Designing a helical minibinder for a Methylosinus RelE/ParE family toxin

The binder covers a long helical face of its target, a type II toxin-antitoxin system RelE/ParE family toxin from Methylosinus, along with neighboring strands and loops. This surface mixes exposed leucines with charged side chains. The 70-residue binder meets it with two helices and the loop between them.

Target sequence: MRKLVYRLAANRDLKDIADFIGETSGDLDAGLAVADRFRAQCAKLAASPILLGRPREELSPGLRGYLFRDYIIFFRCTDERLEIVNILHSRRDLAATLDSSDGSP

Starting binder: MERRELIREYERIVRRFEEFFERVERLGESLPPDSPPRRALDEIMNEAFPETEREYFAYKRELRELRRAQ

This is the structural model for those sequences.
């Protein structure tokens, strides 16, 4: 079983997703529930004996992307670790990476 | 005005959380990617972040409710 680790940017992305959903729905608890669903999916990725997602080598060496609920979970994987790099909206992910002014990379 | 004072106190608390998150992120950015110090920081924050996030949103929820009651 791989150890699940979130980069700081991925934790920020989860907070931003919760904030966004909570603001647009008027229910911050609904936003937190959505973020928890993303965490559950990340845990499934780390526990999977099959390496899921698509290779995204064009973005970064070793990077993979898994589509979930209109977001892409970007992660890197070794034998022992699955590292969540970012969780970005699929329609705006490349533009959002540039637009985020990208405090991460 | 008791409500206005409470709003200002909650705004201050929320800002302190945001400044904490920002400082941690800047520290991480100053460390080489995939380096032992960067991994250690990520792991510490993975342990602490879920509860810290819940507390942050609890204060945001209270602040939102206080503002709506105006």
């Amino acid at each position: 079983m791989r150890k699940l680790v979130y980069r700081l940017a991925a934790n920020r992305d989860l907070k931003d997703i919760a904030d966004f959903i909570g603001e647009t729905s008027g229910d911050l608890d609904a936003g937190l529930a959505v973020a928890d669903r993303f965490r559950a999916q990340c845990a499934k990725l780390a526990a999977s004996p099959i390496l899921l997602g698509r290779p995204r080598e064009e973005l970064s060496p070793g990077l993979r992307g898994y589509l979930f609920r209109d977001y892409i979970i970007f992660f890197r994987c070794t034998d022992e670790r699955l590292e969540i790099v970012n969780i970005l909206h699929s329609r705006r992910d490349l533009a959002a990476t540039l637009d985020s002014s990208d405090g991460s990379p | 005005m008791e409500r206005r004072e409470l709003i200002r106190e909650y705004e201050r608390i929320v800002r302190r959380f945001e400044e904490f998150f920002e400082r941690v992120e800047r520290l991480g950015e100053s460390l080489p990617p995939d380096s032992p110090p960067r991994r250690a920081l990520d792991e510490i924050m993975n342990e602490a972040f879920p509860e810290t996030e819940r507390e942050y949103f609890a204060y945001k929820r209270e602040l939102r409710e206080l503002r709506r009651a105006q």

All structures and rankings here are computed, and none has been checked by experiment. Swaps are always in the binder, and each mutant is made from and compared with the template, the best design so far.

1. How does N46G/F49H/F57W/K60T, all in helix 2, fare? Prediction: It ranks lower, and no reliable binding pose emerges. In the template, Asn46 hydrogen-bonds to the backbone of target Tyr6, Phe49 rests on target Asn11 and Lys15, Phe57 covers a patch around target Ala18 and Leu32, and Lys60 pairs with target Asp19. With all of these disturbed together, no single swap can be blamed.

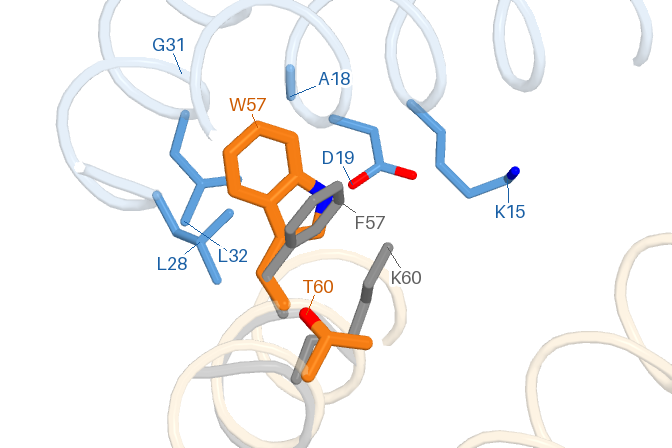
F57W and K60T laid onto the template's pose near target Lys15, Ala18, Asp19 and Leu32, with old side chains gray, new ones orange and target residues blue. In every panel, a dashed line is a polar contact in that particular model; the description keeps to bonds found in a majority of the models.

2. What does N46Q do alone? Prediction: This mutant also ranks lower and lacks a dependable pose. Binder Asn46 lies against the strand holding target Val5 and Tyr6. Glutamine keeps the amide but adds a carbon, which may fit poorly in this template, though without a pose that is a guess.

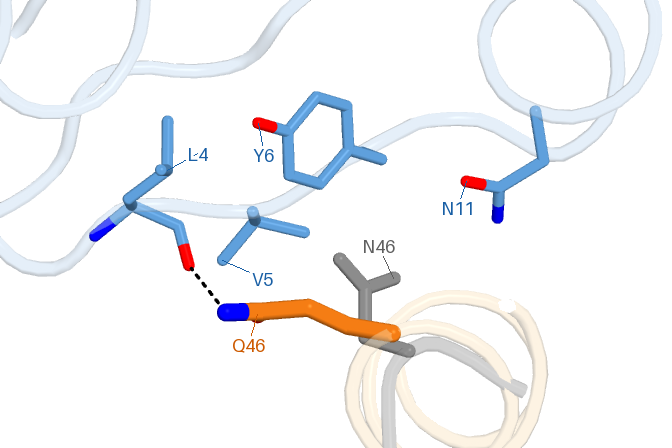
N46Q beside target Val5, Tyr6 and Asn11.

3. What follows from E53V, midway along helix 2? Prediction: The mutant ranks far higher and becomes the template. Binder Glu53 forms a salt bridge with target Arg39 and a hydrogen bond to the backbone of target Lys15. Valine gives up both and packs on Lys15, whose long hydrocarbon stem plausibly suits a small nonpolar neighbor better than a carboxylate that must shed water. Elsewhere, binder Phe49 reaches target Leu8, while binder Pro33 and Arg38 engage target Ser101 and Asp99.

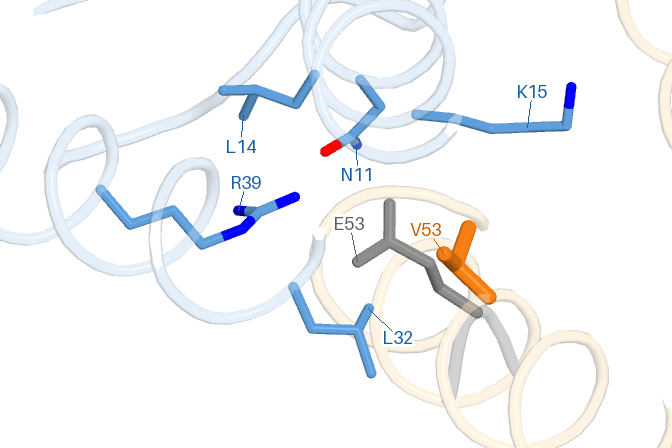
E53V with target Lys15, Leu32 and Arg39.

4. How does R61L/R64E, near the end of helix 2, compare? Prediction: It ranks far lower. Both new side chains touch target Leu28, as binder Arg64 does in the template, but Arg61's salt bridge to target Asp29 is gone. Binder Phe49 also loses target Leu8 and Arg12. Replacing two positive charges with a neutral and a negative one probably suits this acidic end of the site badly.

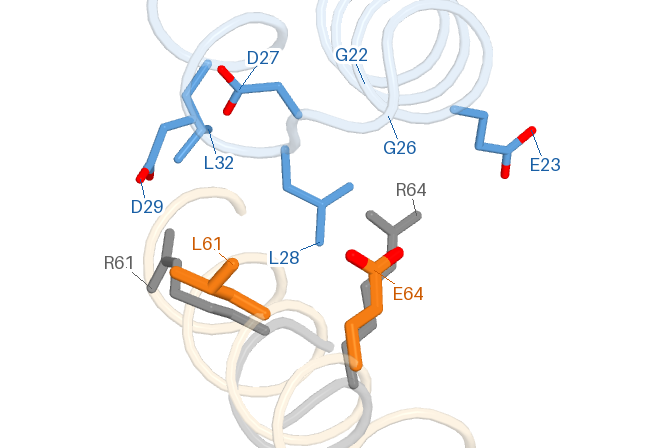
R61L and R64E near target Glu23, Leu28 and Asp29.

5. Where does F49W/K60G land? Prediction: It ranks higher and is carried forward. Binder Trp49 keeps phenylalanine's packing on target Leu8, Asn11, Arg12 and Lys15, and adds a hydrogen bond to the Asn11 backbone. Gly60 forfeits the salt bridge to target Asp19 and only grazes target Leu28. The larger ring is the likelier source of the gain, although neither swap is tested alone.

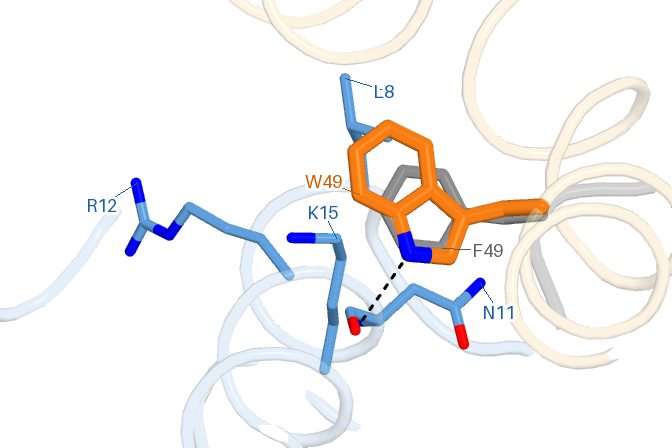
F49W among target Leu8, Asn11, Arg12 and Lys15.

6. What happens with D34N/L41I/V53A/Y56L? Prediction: The mutant ranks far lower, with no trustworthy pose. In the template, loop residue Asp34 pairs with target Arg7, Leu41 brushes target Leu8, and Val53 and Tyr56 both press on target Lys15. Shrinking these last two may leave Lys15 poorly covered, but the swaps cannot be separated.

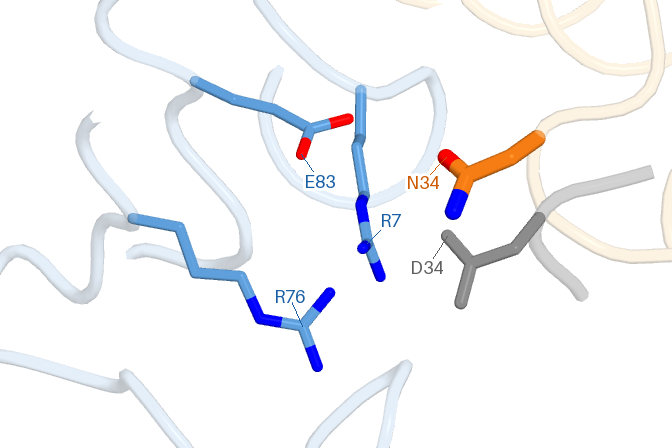
D34N laid onto the template's pose, with target Arg7, Arg76 and Glu83.

7. And D42E/F57I, both in helix 2? Prediction: The design ranks far lower, and the binder shifts on the target. Glu42 lacks Asp42's hydrogen bond to the backbone of target Leu8 and remains near the like charge of target Glu83. Ile57 holds target Ala18, Asp19 and Leu28 but misses Leu32. Some contacts form elsewhere, while the salt bridges to target Arg7 and Asp99 break. Either swap could be unseating the helix.

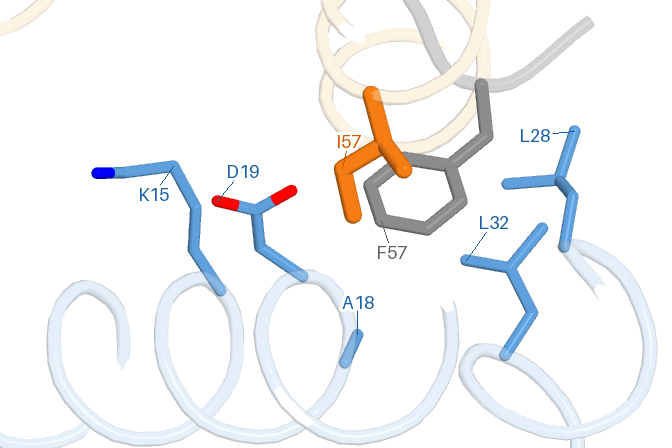
F57I facing target Ala18, Asp19, Leu28 and Leu32.

8. What comes of F21Y/E25K in helix 1 together with V53M/R54Y in helix 2? Prediction: This combination ranks far lower. Binder Tyr21 and Lys25 keep their predecessors' packing on target Lys15 and Arg12. Met53 extends to target Leu32, as does Tyr54, which trades a salt bridge with target Asp36 for a hydrogen bond. Binder Met45 loses its backbone hydrogen bond to target Asn11. Crowding, or a lysine beside Arg12, might be responsible, but the contacts give no clear explanation.

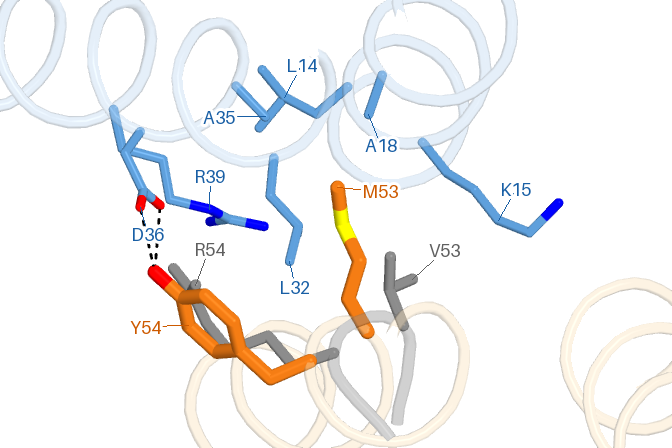
V53M and R54Y near target Lys15, Leu32 and Asp36.

9. How does N46Q/W49Y/Y56W/G60K, along helix 2, place? Prediction: It ranks higher and takes over as the template. Binder Gln46 keeps the hydrogen bond to the target Tyr6 backbone and packs on Val5 and Tyr6. Tyr49 retains tryptophan's packing without its hydrogen bond, Trp56 spans target Lys15 and Asp19, and the restored Lys60 pairs with target Asp19 and Glu23. In helix 1, Glu25 and Glu29 gain salt bridges to target Lys15 and Arg12. The credit belongs to the group, and since N46Q alone ranks lower in mutant 2, its effect may depend on its neighbors.

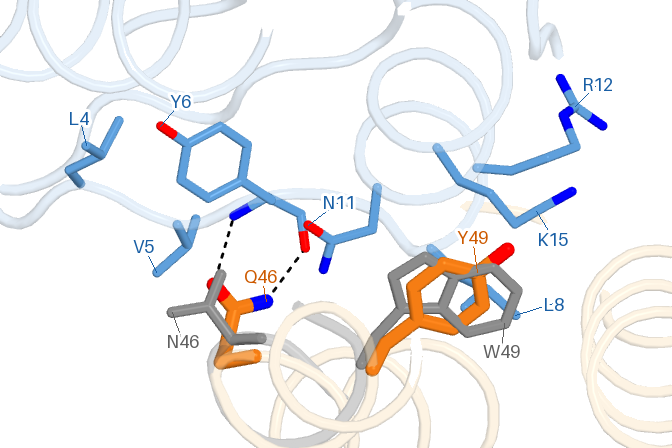
N46Q and W49Y along target Val5, Tyr6, Leu8, Asn11 and Lys15.

10. What is the effect of R54K/R64A? Prediction: The ranking is about level, so the template stays. Binder Arg54 only skims target Leu32, but Arg64 pairs with target Glu23, hydrogen-bonds to the Gly26 backbone and lies on Leu28. Neither replacement makes a lasting contact. Arg64's interactions therefore seem dispensable, perhaps because they are exposed to water at the rim.

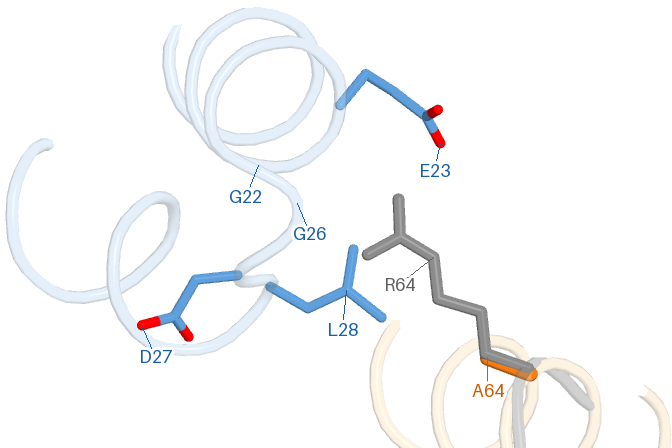
R64A near target Glu23, Gly26 and Leu28.

11. What about R61K/R64L? Prediction: Again the rank barely moves, and the swaps are not kept. Binder Lys61 preserves the salt bridge to target Asp29, and Leu64 keeps only the packing on target Leu28. Binder Lys60 also lets go of target Glu23. Set beside mutant 4, this suggests that the cost there comes from losing the charge at 61, placing an acid at 64, or both.

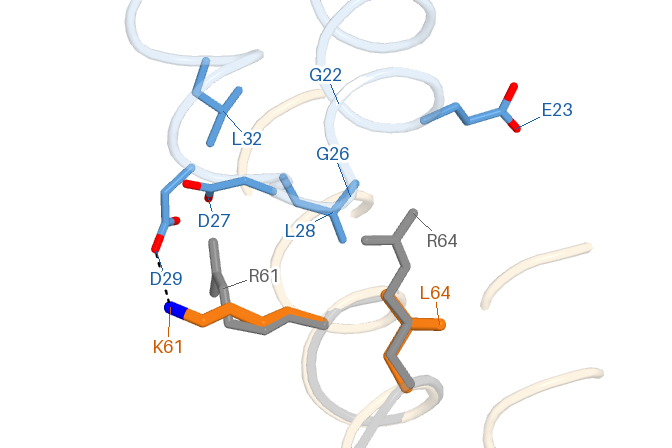
R61K and R64L beside target Glu23, Leu28 and Asp29.

12. Where does R38V, early in helix 2, fall? Prediction: It ties roughly with the template, which is retained. Valine drops the salt bridge to Asp99 in the target's tail, and binder Asp34 moves away from both target Arg76 and Glu83. These peripheral charge pairs appear to contribute little overall.

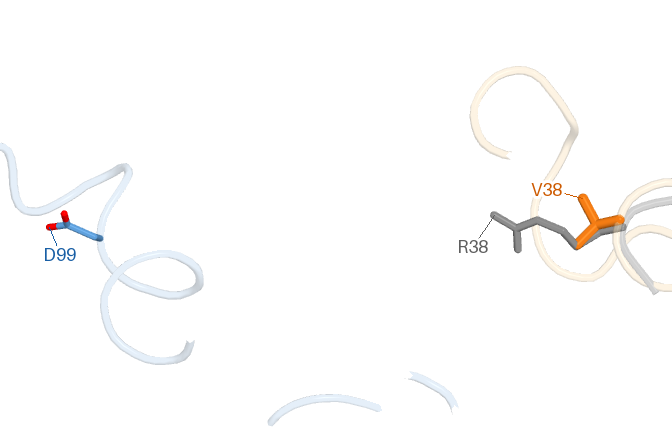
R38V with target Asp99.

13. How does the loop swap P33L do? Prediction: It ranks about the same and is set aside. Leucine keeps proline's contact with target Ser101 and adds target Arg7, while binder Asp34 loses its salt bridges to target Arg7 and Arg76. The changes may cancel, or each may matter little.

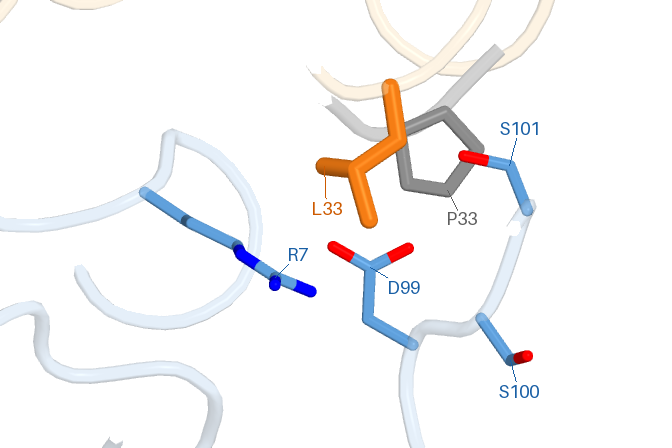
P33L near target Arg7 and Ser101.

14. What results from F57L/Y59G in helix 2? Prediction: The mutant ranks lower. Binder Phe57 spans target Ala18, Asp19, Leu28 and Leu32, whereas leucine reaches only Leu32, and binder Lys60 slips off Leu28. Position 59 has no persistent target contact in either form. Thinner coverage of the hydrophobic patch is a likely cause, though glycine may also weaken the helix.

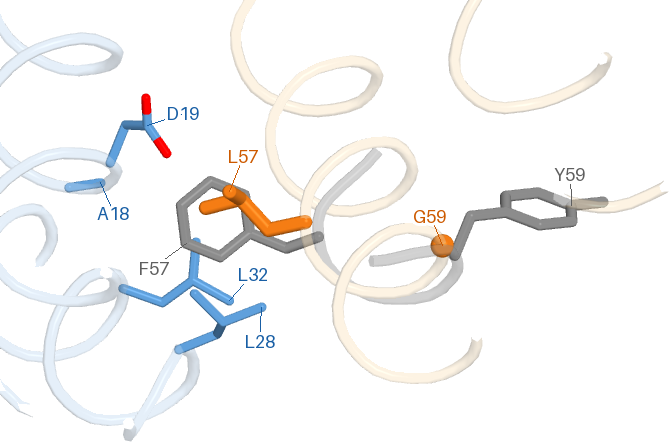
F57L and Y59G, with target Ala18, Asp19, Leu28 and Leu32.

15. How does D34H/E43R/Y49R/R64K compare? Prediction: It ranks far below the template. Binder Arg49 touches only target Asn11, abandoning the ring's hold on Leu8, Arg12 and Lys15. Arg43 loses the salt bridge to target Arg81, His34 exchanges its salt bridges for contact with target Asp102, and Lys64 scarcely meets the target. Binder Val24 also leaves target Leu8. Positive charge at 43 and 49, facing basic target residues, is a reasonable suspect.

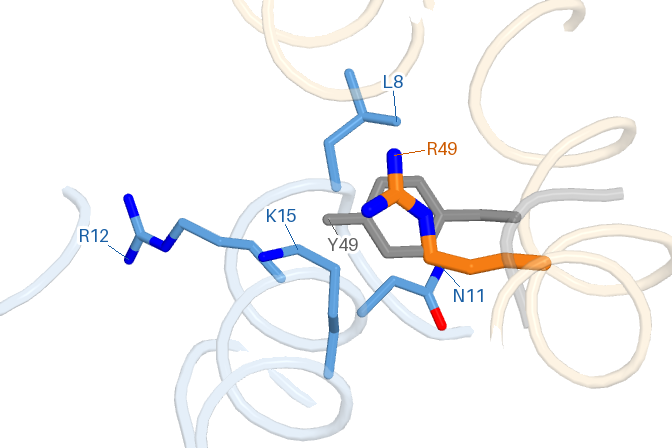
Y49R among target Leu8, Asn11, Arg12 and Lys15.

16. What does P33E/F57L give? Prediction: A lower rank. Binder Glu33 gains a salt bridge to target Arg7, but Leu57 again touches only target Leu32, and binder Glu25, Glu29 and Asp34 each lose a salt bridge. F57L is shared with mutant 14, which points toward the missing ring without isolating it.

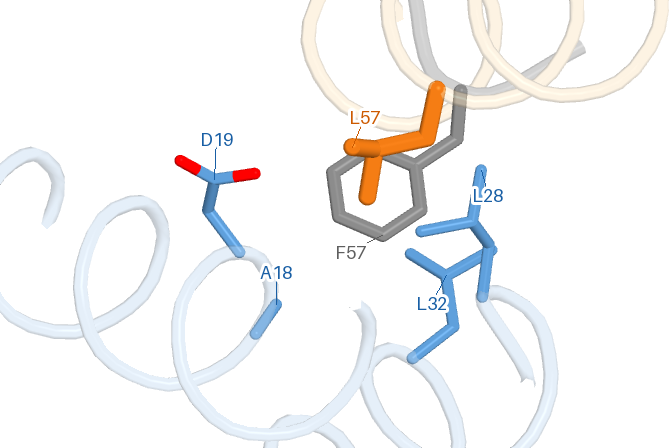
F57L opposite target Ala18, Asp19, Leu28 and Leu32.

17. How does the loop pair P33L/D34S fare? Prediction: It ranks on a par with the template, which stands. Binder Leu33 lies on target Arg7, Ser100 and Ser101. Ser34 makes no stable contact, shedding both the salt bridges to target Arg7 and Arg76 and the like-charge encounter with target Glu83. With leucine beside it, the acid at 34 appears unnecessary.

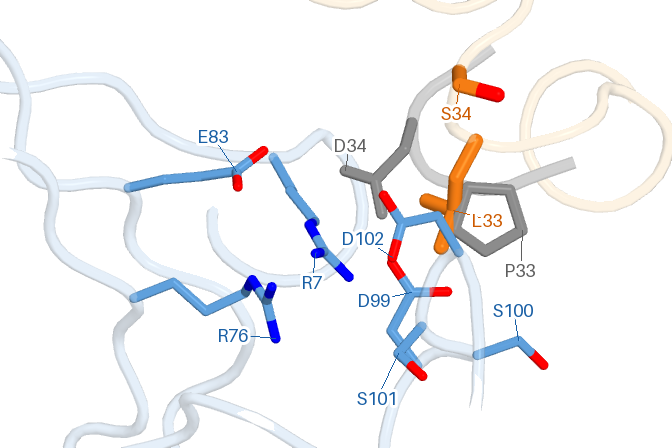
P33L and D34S near target Arg7, Arg76, Glu83 and Ser101.

The best design overall is mutant 9, which differs from the start by N46Q/F49Y/E53V/Y56W. It ranks far higher than the starting binder, and its interface is predicted with confidence.

Final binder: MERRELIREYERIVRRFEEFFERVERLGESLPPDSPPRRALDEIMQEAYPETVREWFAYKRELRELRRAQ

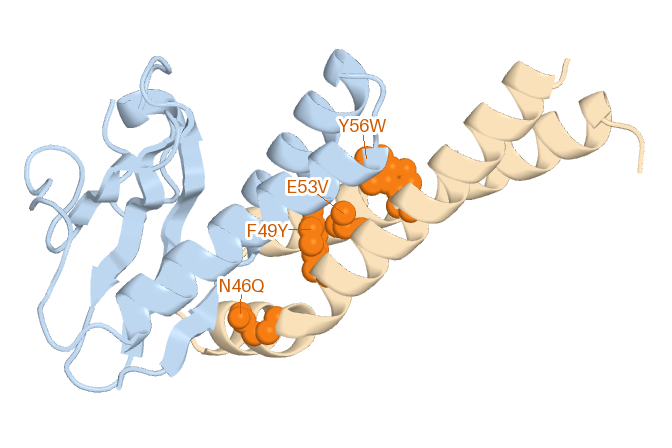
The final complex, with the target pale blue, the binder pale orange and the side chains that differ from the start as orange spheres.

For this target, the predictions favor an interface carried by the binder's second helix. The clearest preference is for a compact nonpolar valine over glutamate at 53, against target Lys15. Aromatic rings are favored at 49, over target Leu8 to Lys15, and at 56, over Lys15 and Asp19, with phenylalanine at 57 covering Ala18, Leu28 and Leu32. The best model also anchors Asp42 and an amide at 46 to the target backbone, sets acids at 25, 29 and 43 against basic target residues, and places positive charge at 60 and 61 toward the acidic end.

Binder positions 33, 34, 38, 54 and 64 tolerate some changes with little predicted effect. The features to avoid, inferred mostly from combined swaps, are an aliphatic residue at 57, positive charge at 25, 43 or 49, and loss of the charge at 61 together with an acid at 64.